# Reading the interface between a minibinder and Helicobacter thiol peroxidase

The target is thiol peroxidase from Helicobacter, and the starting design is a helical minibinder of 87 residues.

Target sequence: MQKVTFKEETYQLEGKALKVGDKAPDVKLVNGDLQEVNLLKQGVRFQVVSALPSLTGSVCLLQAKHFNEQTGKLPSVSFSVISMDLPFSQGQICGAEGIKDLRILSDFRYKAFGENYGVLLGKGSLQGLLARSVFVLDDKGVVIYKEIVQNILEEPNYEALLKVLK

Starting design: GPEDLSPARIAELYERYGEASRRFEADFDPAGAREMIDALAEVYTPEEILEHMELDFGRMAALDDAERAERLERIALEAFERWLASR

In silico complex, binder last:
């Protein structure tokens, strides 16, 4: 069982654990135009899909800004950030912070990302949110990299991520 | 449903929600809370709205300010109950 920490709390992750080598499941998410879209994209060399607890948190915002910059630098790579925030909340934060190039998606309606990627936070003060995680998919939709950030208050390992995308 | 909304209507809803959210969060304004709910109701069911409120305030309490989150939640739930009764 995968565990993560937030302050003095330890969380069990819920949902179906996804491993390197698995075909990534496609799921319906809601975008900023309030449209339901499929997570998986075609025609990219790599797809980075990263969940985080909420864009309202300072660490989450730093991560989103970093990925927004990387999206501009790596045109053959699609970056998507997923949270349980409503699209309205995601839109307000992204607008205020100038995050324009990053694909921001909400799992609030169907909760399918948390369930099918195994990153749903169990019992605790953050119950029902998504653990900070990074998956990289190849051009066939196969998982080639997975990081579950053990301490929710820390950013992902960007150096390790970038080595995979080369 | 929400897929039937024009881009102009979606932009209007985002603006209404944002202005209402600012008043609600800055001034603890019940009218702001009601206006946020009105905007959400054009897109979401009452059940989806309630679920979001509970998750959002739980998150705020855990990540930001528990006392502030509890106060805002009380106002928002009261506005939600009044909105639901008025339908």
């Amino acid at each position: 069982m995968q565990k993560v920490t937030f302050k003095e709390e330890t969380y069990q992750l819920e949902g179906k654990a996804l491993k390197v080598g698995d075909k990534a499941p496609d799921v319906k998410l809601v975008n900023g135009d309030l449209q339901e879209v499929n997570l998986l994209k075609q025609g990219v060399r790599f797809q980075v899909v990263s969940a985080l607890p909420s864009l309202t948190g300072s660490v989450c915002l730093l991560q989103a800004k970093h990925f927004n910059e990387q999206t501009g630098k790596l045109p053959s790579v699609s970056f998507s950030v997923i949270s349980m925030d409503l699209p309205f909340s995601q839109g307000q934060i992204c607008g205020a912070e100038g995050i324009k190039d990053l694909r921001i998606l909400s799992d609030f309606r169907y909760k399918a990302f948390g369930e099918n990627y195994g990153v749903l936070l169990g019992k605790g003060s953050l119950q029902g949110l998504l653990a900070r995680s990074v998956f990289v998919l190849d051009d066939k939709g196969v998982v080639i990299y997975k990081e579950i950030v053990q301490n929710i208050l820390e950013e992902p390992n960007y150096e390790a991520l970038l080595k995979v995308l080369k | 449903g929400p897929e039937d909304l024009s881009p102009a209507r979606i932009a209007e809803l985002y603006e209404r929600y944002g202005e209402a959210s600012r008043r609600f969060e800055a001034d603890f304004d019940p009218a702001g809370a009601r206006e946020m709910i009105d905007a959400l109701a054009e897109v979401y069911t009452p059940e989806e709205i309630l679920e979001h409120m509970e998750l959002d305030f739980g998150r705020m309490a855990a990540l930001d300010d528990a006392e502030r989150a509890e106060r805002l939640e009380r106002i928002a739930l009261e506005a939600f109950e009044r909105w639901l009764a008025s339908r």

The binder's first two helices lie against the target's Leu34, Leu86, Pro87 and Phe88. Its third helix runs from the target's Arg109 and Lys111, past the loop around Leu129, to Phe6. Every structure and effect here comes from a computer prediction, with no experiment to confirm it. Each mutant alters the binder and is compared with the template, the best design so far.

## Tyrosine 44 to glutamine

Tyr44, in the loop before helix 3, packs against the target's Leu86, Phe108 and Arg109. The glutamine mutant is predicted to be a far weaker binder than the template. It finds no reliable pose, probably because a smaller, polar side chain cannot replace the ring on this largely hydrophobic patch.

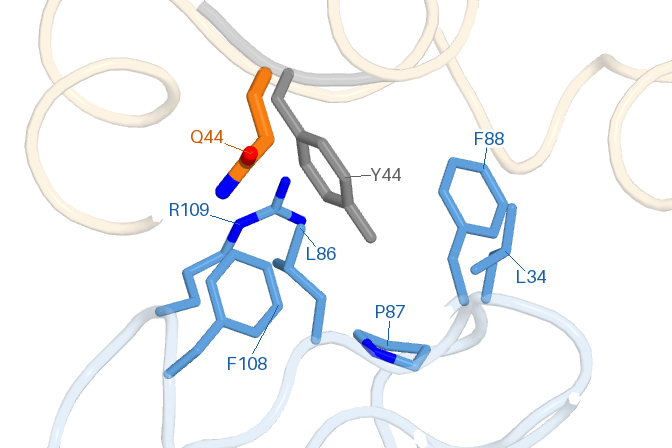
Tyrosine 44 (gray) to glutamine (orange), overlaid on the template's pose, with target residues including Leu86, Phe108 and Arg109 in blue. Here and below, any dashes link polar atoms that lie close in one sampled model; the description keeps to bonds found in a majority of the models.

## Proline 2 to glutamate and alanine 62 to glutamate

Pro2, near the N-terminus, grazes the target's Leu34 and Arg109, while Ala62 in helix 3 rests on its Ser125 and Leu126. This mutant should bind less avidly than the template. Its placement is uncertain. A charge beside the target's Leu126 may be costly, but either substitution could be responsible.

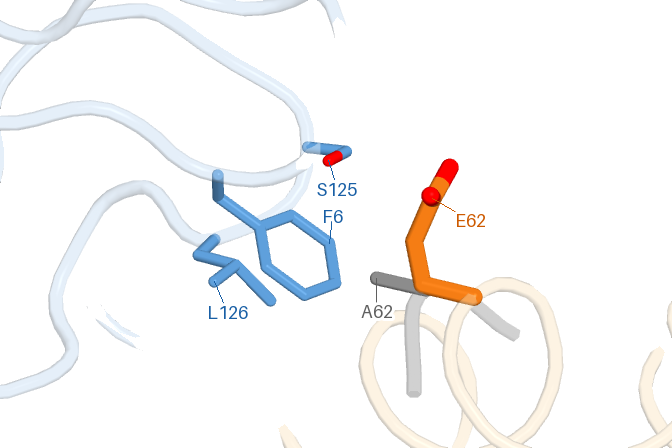
Alanine 62 to glutamate, near the target's Phe6, Ser125 and Leu126.

## Leucine 13 to valine

Leu13 in helix 1 only brushes the target's Phe88. With valine here, the complex is expected to be less stable. No dependable pose emerges, and so slight a contact explains little; a β-branched residue may suit the helix poorly.

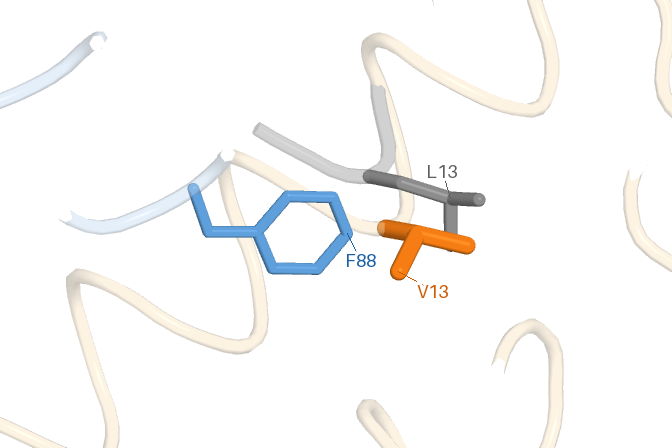
Leucine 13 to valine, beside the target's Phe88.

## Leucine 40 to phenylalanine and alanine 62 to glutamate

Leu40 in helix 2 meets the target's Leu86 and Phe88, and Ala62 lies on its Ser125 and Leu126. The double mutant is modelled as a much weaker binder, with no settled pose. The ring may crowd its site, though Glu62, common to two losing mutants, is also suspect.

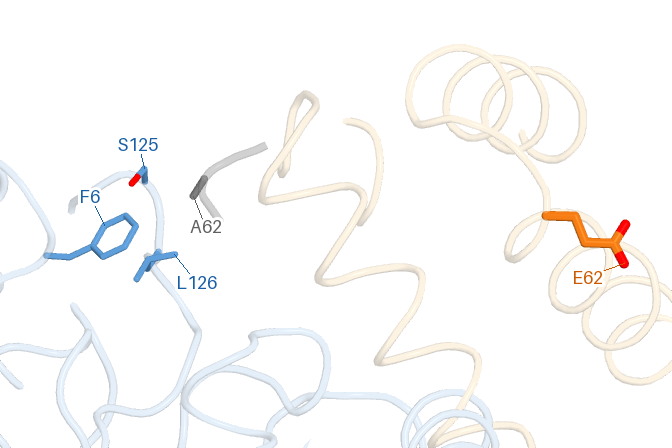
Alanine 62 to glutamate, overlaid on the template's pose near the target's Phe6, Ser125 and Leu126.

## Tyrosine 14 to phenylalanine

Tyr14 in helix 1 hydrogen-bonds to the backbone of the target's Gly32 and Pro87, and also packs against Leu34 and Phe88. With phenylalanine, the binder should hold the target less avidly. The pose becomes doubtful, plausibly because this template depends on bonds made by the missing hydroxyl.

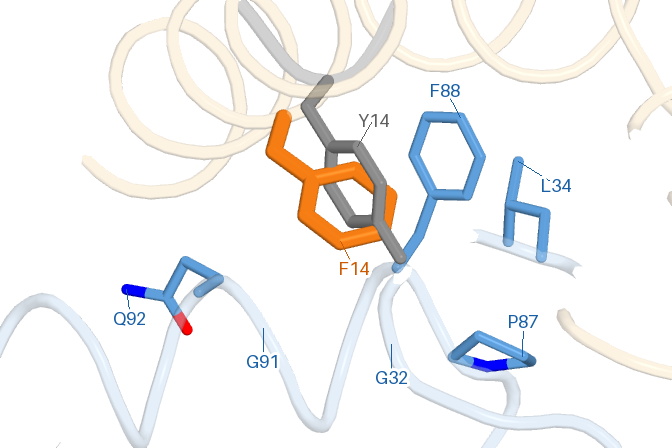
Tyrosine 14 to phenylalanine, among the target's Gly32, Leu34, Pro87 and Phe88.

## Glutamate 48 to glutamine

Glu48, early in helix 3, forms a salt bridge with the target's Arg109. Once the binder acquires glutamine, the predicted complex is far more stable, and this mutant becomes the template.

Gln48 packs against the target's Phe108, as the binder's Glu51 and Leu55 now do. The binder's Pro2 settles against the target's Arg109 while Tyr44 leaves it, and Tyr14 loses its hydrogen bond to the target's Pro87. The neutral amide seems to let helix 3 seat itself on an aromatic ring, which may be worth more than an exposed salt bridge.

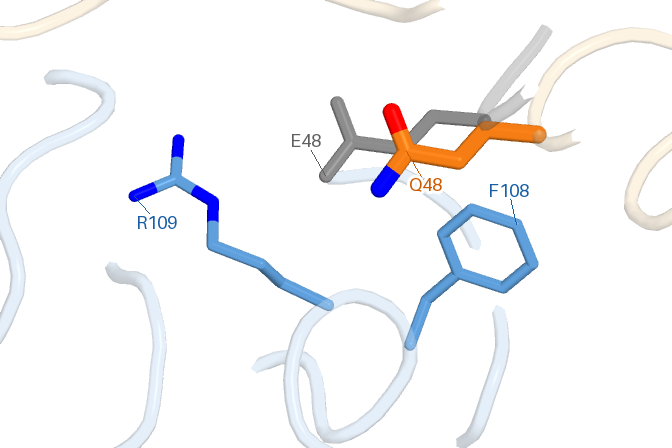
Glutamate 48 to glutamine, beside the target's Phe108 and Arg109.

## Glutamate 51 to phenylalanine

Glu51 in helix 3 touches the target's Phe108 and pairs with its Lys111. Built on the Gln48 template, this mutant is predicted to be much the weaker binder. It has no trustworthy pose. Phenylalanine cannot form the salt bridge and may be too bulky here.

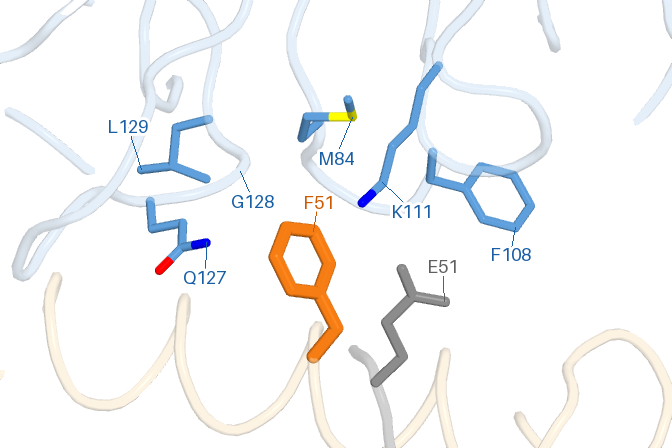
Glutamate 51 to phenylalanine, near the target's Phe108, Lys111 and Leu129.

## Proline 2 to aspartate and leucine 63 to arginine

Pro2 lies against the target's Arg109, and Leu63, at the end of helix 3, against its Phe6 and Leu126. This mutant should bind far less avidly, and it cannot be placed with confidence. Putting a charge on that hydrophobic pair is a likely cost, although losing the proline may contribute.

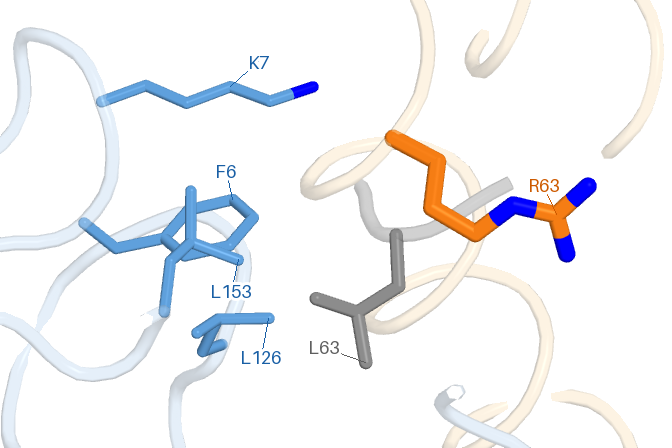
Leucine 63 to arginine, near the target's Phe6, Lys7 and Leu126.

## Glutamate 78 to alanine

Glu78 in helix 4 makes no lasting contact with the target. With alanine, the complex is expected to be far less stable, and no convincing pose appears. The contacts do not explain this; an effect on the binder's own fold is possible.

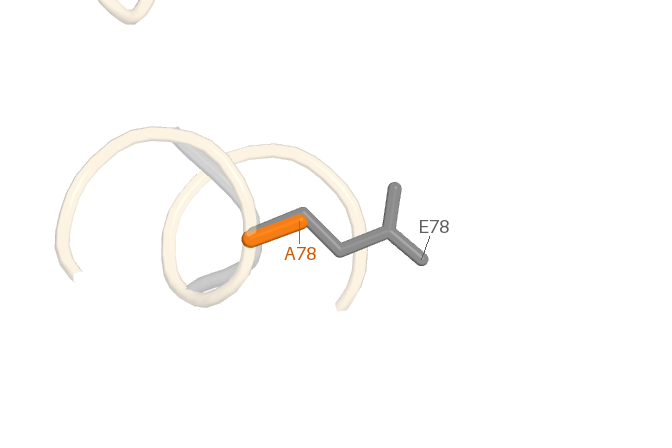
Glutamate 78 to alanine, overlaid on the template's pose, with no target residue close enough to draw.

## Aspartate 56 to glutamate and leucine 63 to methionine

In helix 3, Asp56 has no consistent partner in this template, while Leu63 covers the target's Phe6 and Leu126. The mutant is predicted to be the stronger binder, and both substitutions pass into the template.

Met63 keeps the same partners, and its flexible chain may fit them better. Glu56 approaches the target's like-charged Asp85, hardly an obvious benefit, and the binder's Arg59 stops packing against the target's Thr56. Neither substitution can be credited alone.

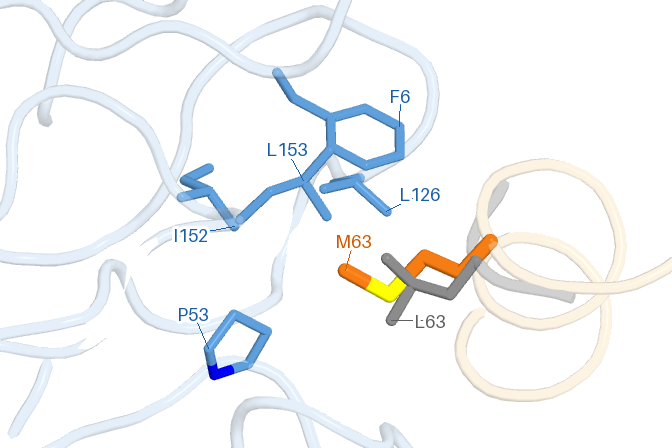
Leucine 63 to methionine, near the target's Phe6, Leu126 and Ile152.

## Glutamate 3 to tryptophan and arginine 59 to glutamate

Glu3, in the N-terminal loop, pairs with the target's Arg109 but lies near its like-charged Glu36. Arg59 in helix 3 hydrogen-bonds to the target's Thr56 and packs against Ser54 and Leu129. This mutant should bind much less avidly, and its pose is unresolved. Reversing the charge at 59 probably disrupts those contacts, though the bulky tryptophan may share the blame.

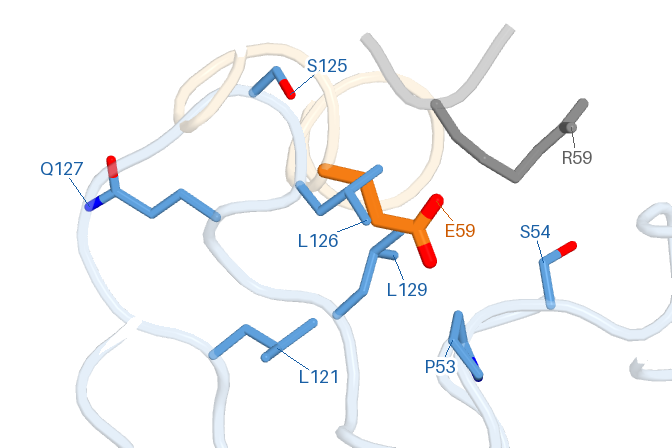
Arginine 59 to glutamate, overlaid on the template's pose near the target's Ser54, Leu126 and Leu129.

## Glutamate 3 to arginine

Glu3 is attracted by the target's Arg109 and repelled by its Glu36. With arginine, the modelled complex is about as stable as before, so the template stays. Arg3 finds no regular partner, and the binder's Val43 gains a backbone hydrogen bond to the target's Arg109. The lost attraction and relieved repulsion may roughly cancel.

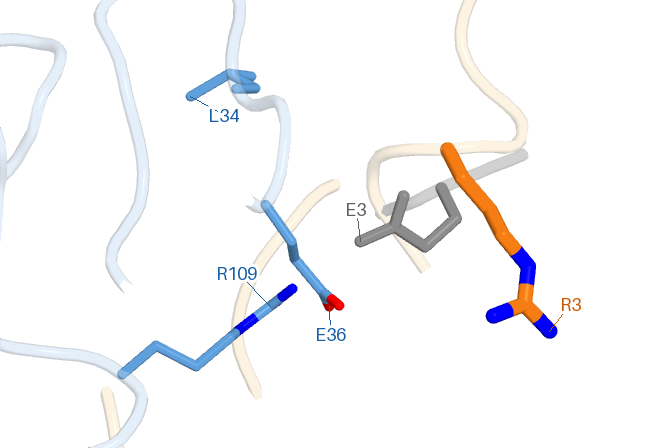
Glutamate 3 to arginine, near the target's Leu34, Glu36 and Arg109.

## Leucine 13 to isoleucine and histidine 52 to phenylalanine

Leu13 skims the target's Phe88, and His52 in helix 3 sits against its Leu86 and Phe108. The mutant is computed to be the weaker binder. Ile13 now packs on the target's Phe88, Phe52 keeps the histidine's partners, and Arg59 regains packing with the target's Thr56, so the contacts do not explain the decline. Isoleucine is β-branched like valine, a possible link, but Phe52 could equally be the cause.

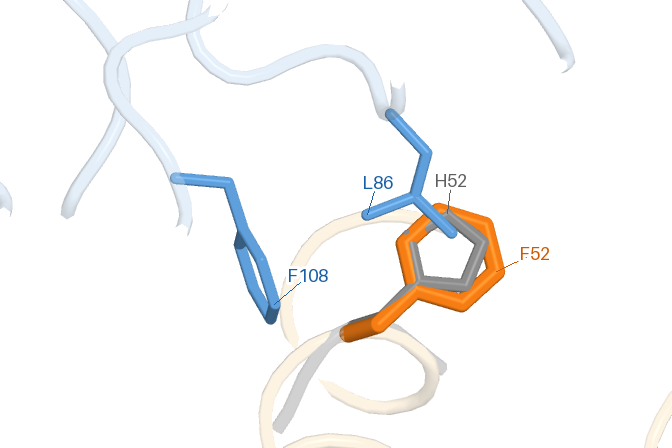
Histidine 52 to phenylalanine, beside the target's Leu86 and Phe108.

## Arginine 22 to lysine and alanine 62 to lysine

Arg22 in helix 1 just reaches the target's Gln92. Ala62 now rests on the target's Phe6 and makes a backbone hydrogen bond with its Lys7. This mutant should bind far less avidly. Lys22 has no stable contact, Lys62 trades the alanine's partners for the target's Ser125, and Arg59 slips off the target's Ser54. A long, charged side chain at 62 may displace the helix end, though that substitution is never tested alone.

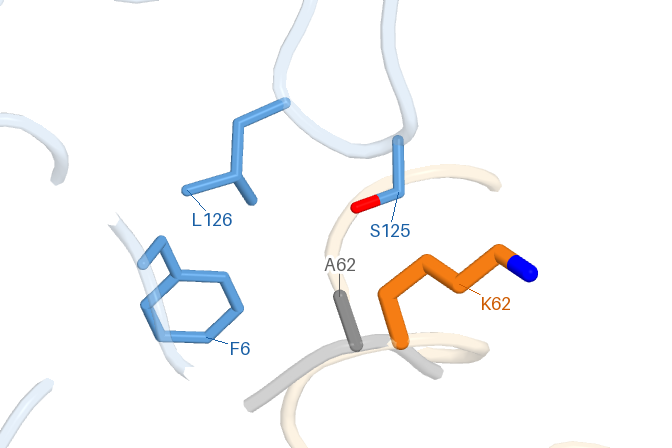
Alanine 62 to lysine, near the target's Phe6, Ser125 and Leu126.

## Glutamate 51 to aspartate

Glu51 contacts the target's Phe108 and bridges to its Lys111. With aspartate, the complex is expected to be about as stable, and the template is retained. Asp51 preserves both interactions, and Arg59 adds packing with the target's Thr56. Set beside the phenylalanine mutant, this suggests that the acid matters more than its exact reach.

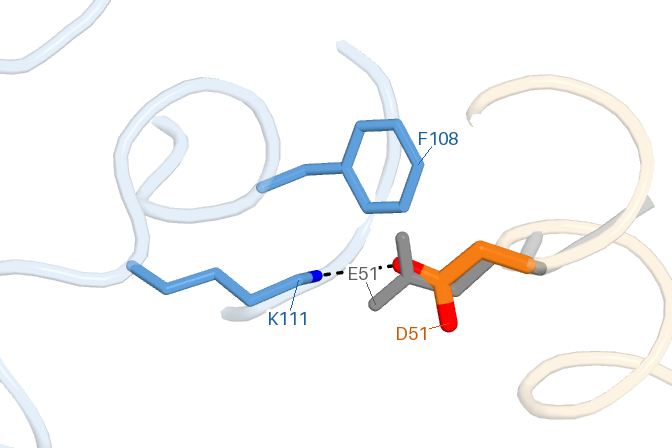
Glutamate 51 to aspartate, beside the target's Phe108 and Lys111.

## Tyrosine 14 to phenylalanine on the current template

Tyr14 now hydrogen-bonds to the target's Gly32 backbone and packs against Leu34, Pro87 and Phe88. The mutant is predicted to be neither stronger nor weaker, and tyrosine stays. Phe14 keeps that packing and also touches the target's Gly32. The hydroxyl may matter less now that its bond to the target's Pro87 has gone, a reminder that a substitution's effect depends on its background.

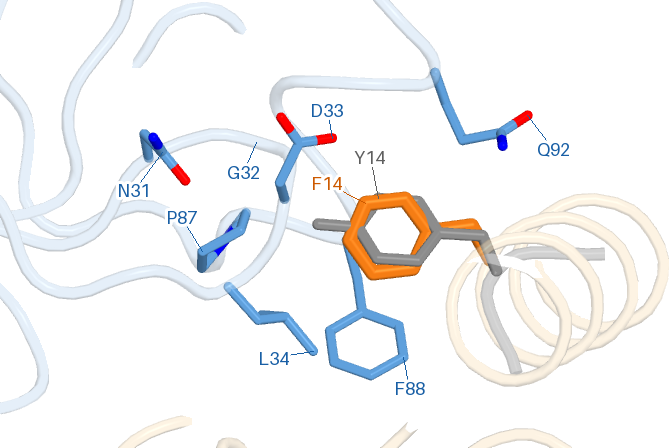
Tyrosine 14 to phenylalanine, among the target's Gly32, Leu34, Pro87 and Phe88.

## What this target wants from a binder

The best design carries glutamate 48 to glutamine, aspartate 56 to glutamate and leucine 63 to methionine. It has a confidently modelled interface and is predicted to bind far better than the start.

Final design: GPEDLSPARIAELYERYGEASRRFEADFDPAGAREMIDALAEVYTPEQILEHMELEFGRMAAMDDAERAERLERIALEAFERWLASR

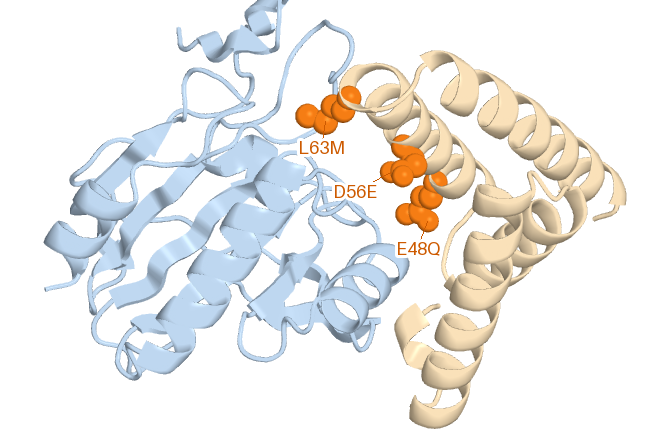
The final complex, with the target pale blue, the binder pale orange and the changed side chains as orange spheres.

The predictions favor hydrophobic cover for the target's Leu34, Leu86, Pro87 and Phe88, with aromatic rings at binder positions 14 and 44, supported by Ile10, Tyr17 and Leu40. Around the target's Phe108, they favor neutral glutamine at 48 alongside His52 and Leu55, with an acid at 51 to meet the target's Lys111.

Farther along helix 3, the preferred design keeps Arg59 by the target's Thr56, a small alanine at 62 and a hydrophobic residue at 63 over the target's Phe6 and Leu126. Charges at 59 (negative), 62 and 63 look best avoided, although that evidence comes from double mutants. The predictions also discourage β-branching at 13 and the removal of Glu78, even though these positions contribute little or no direct contact.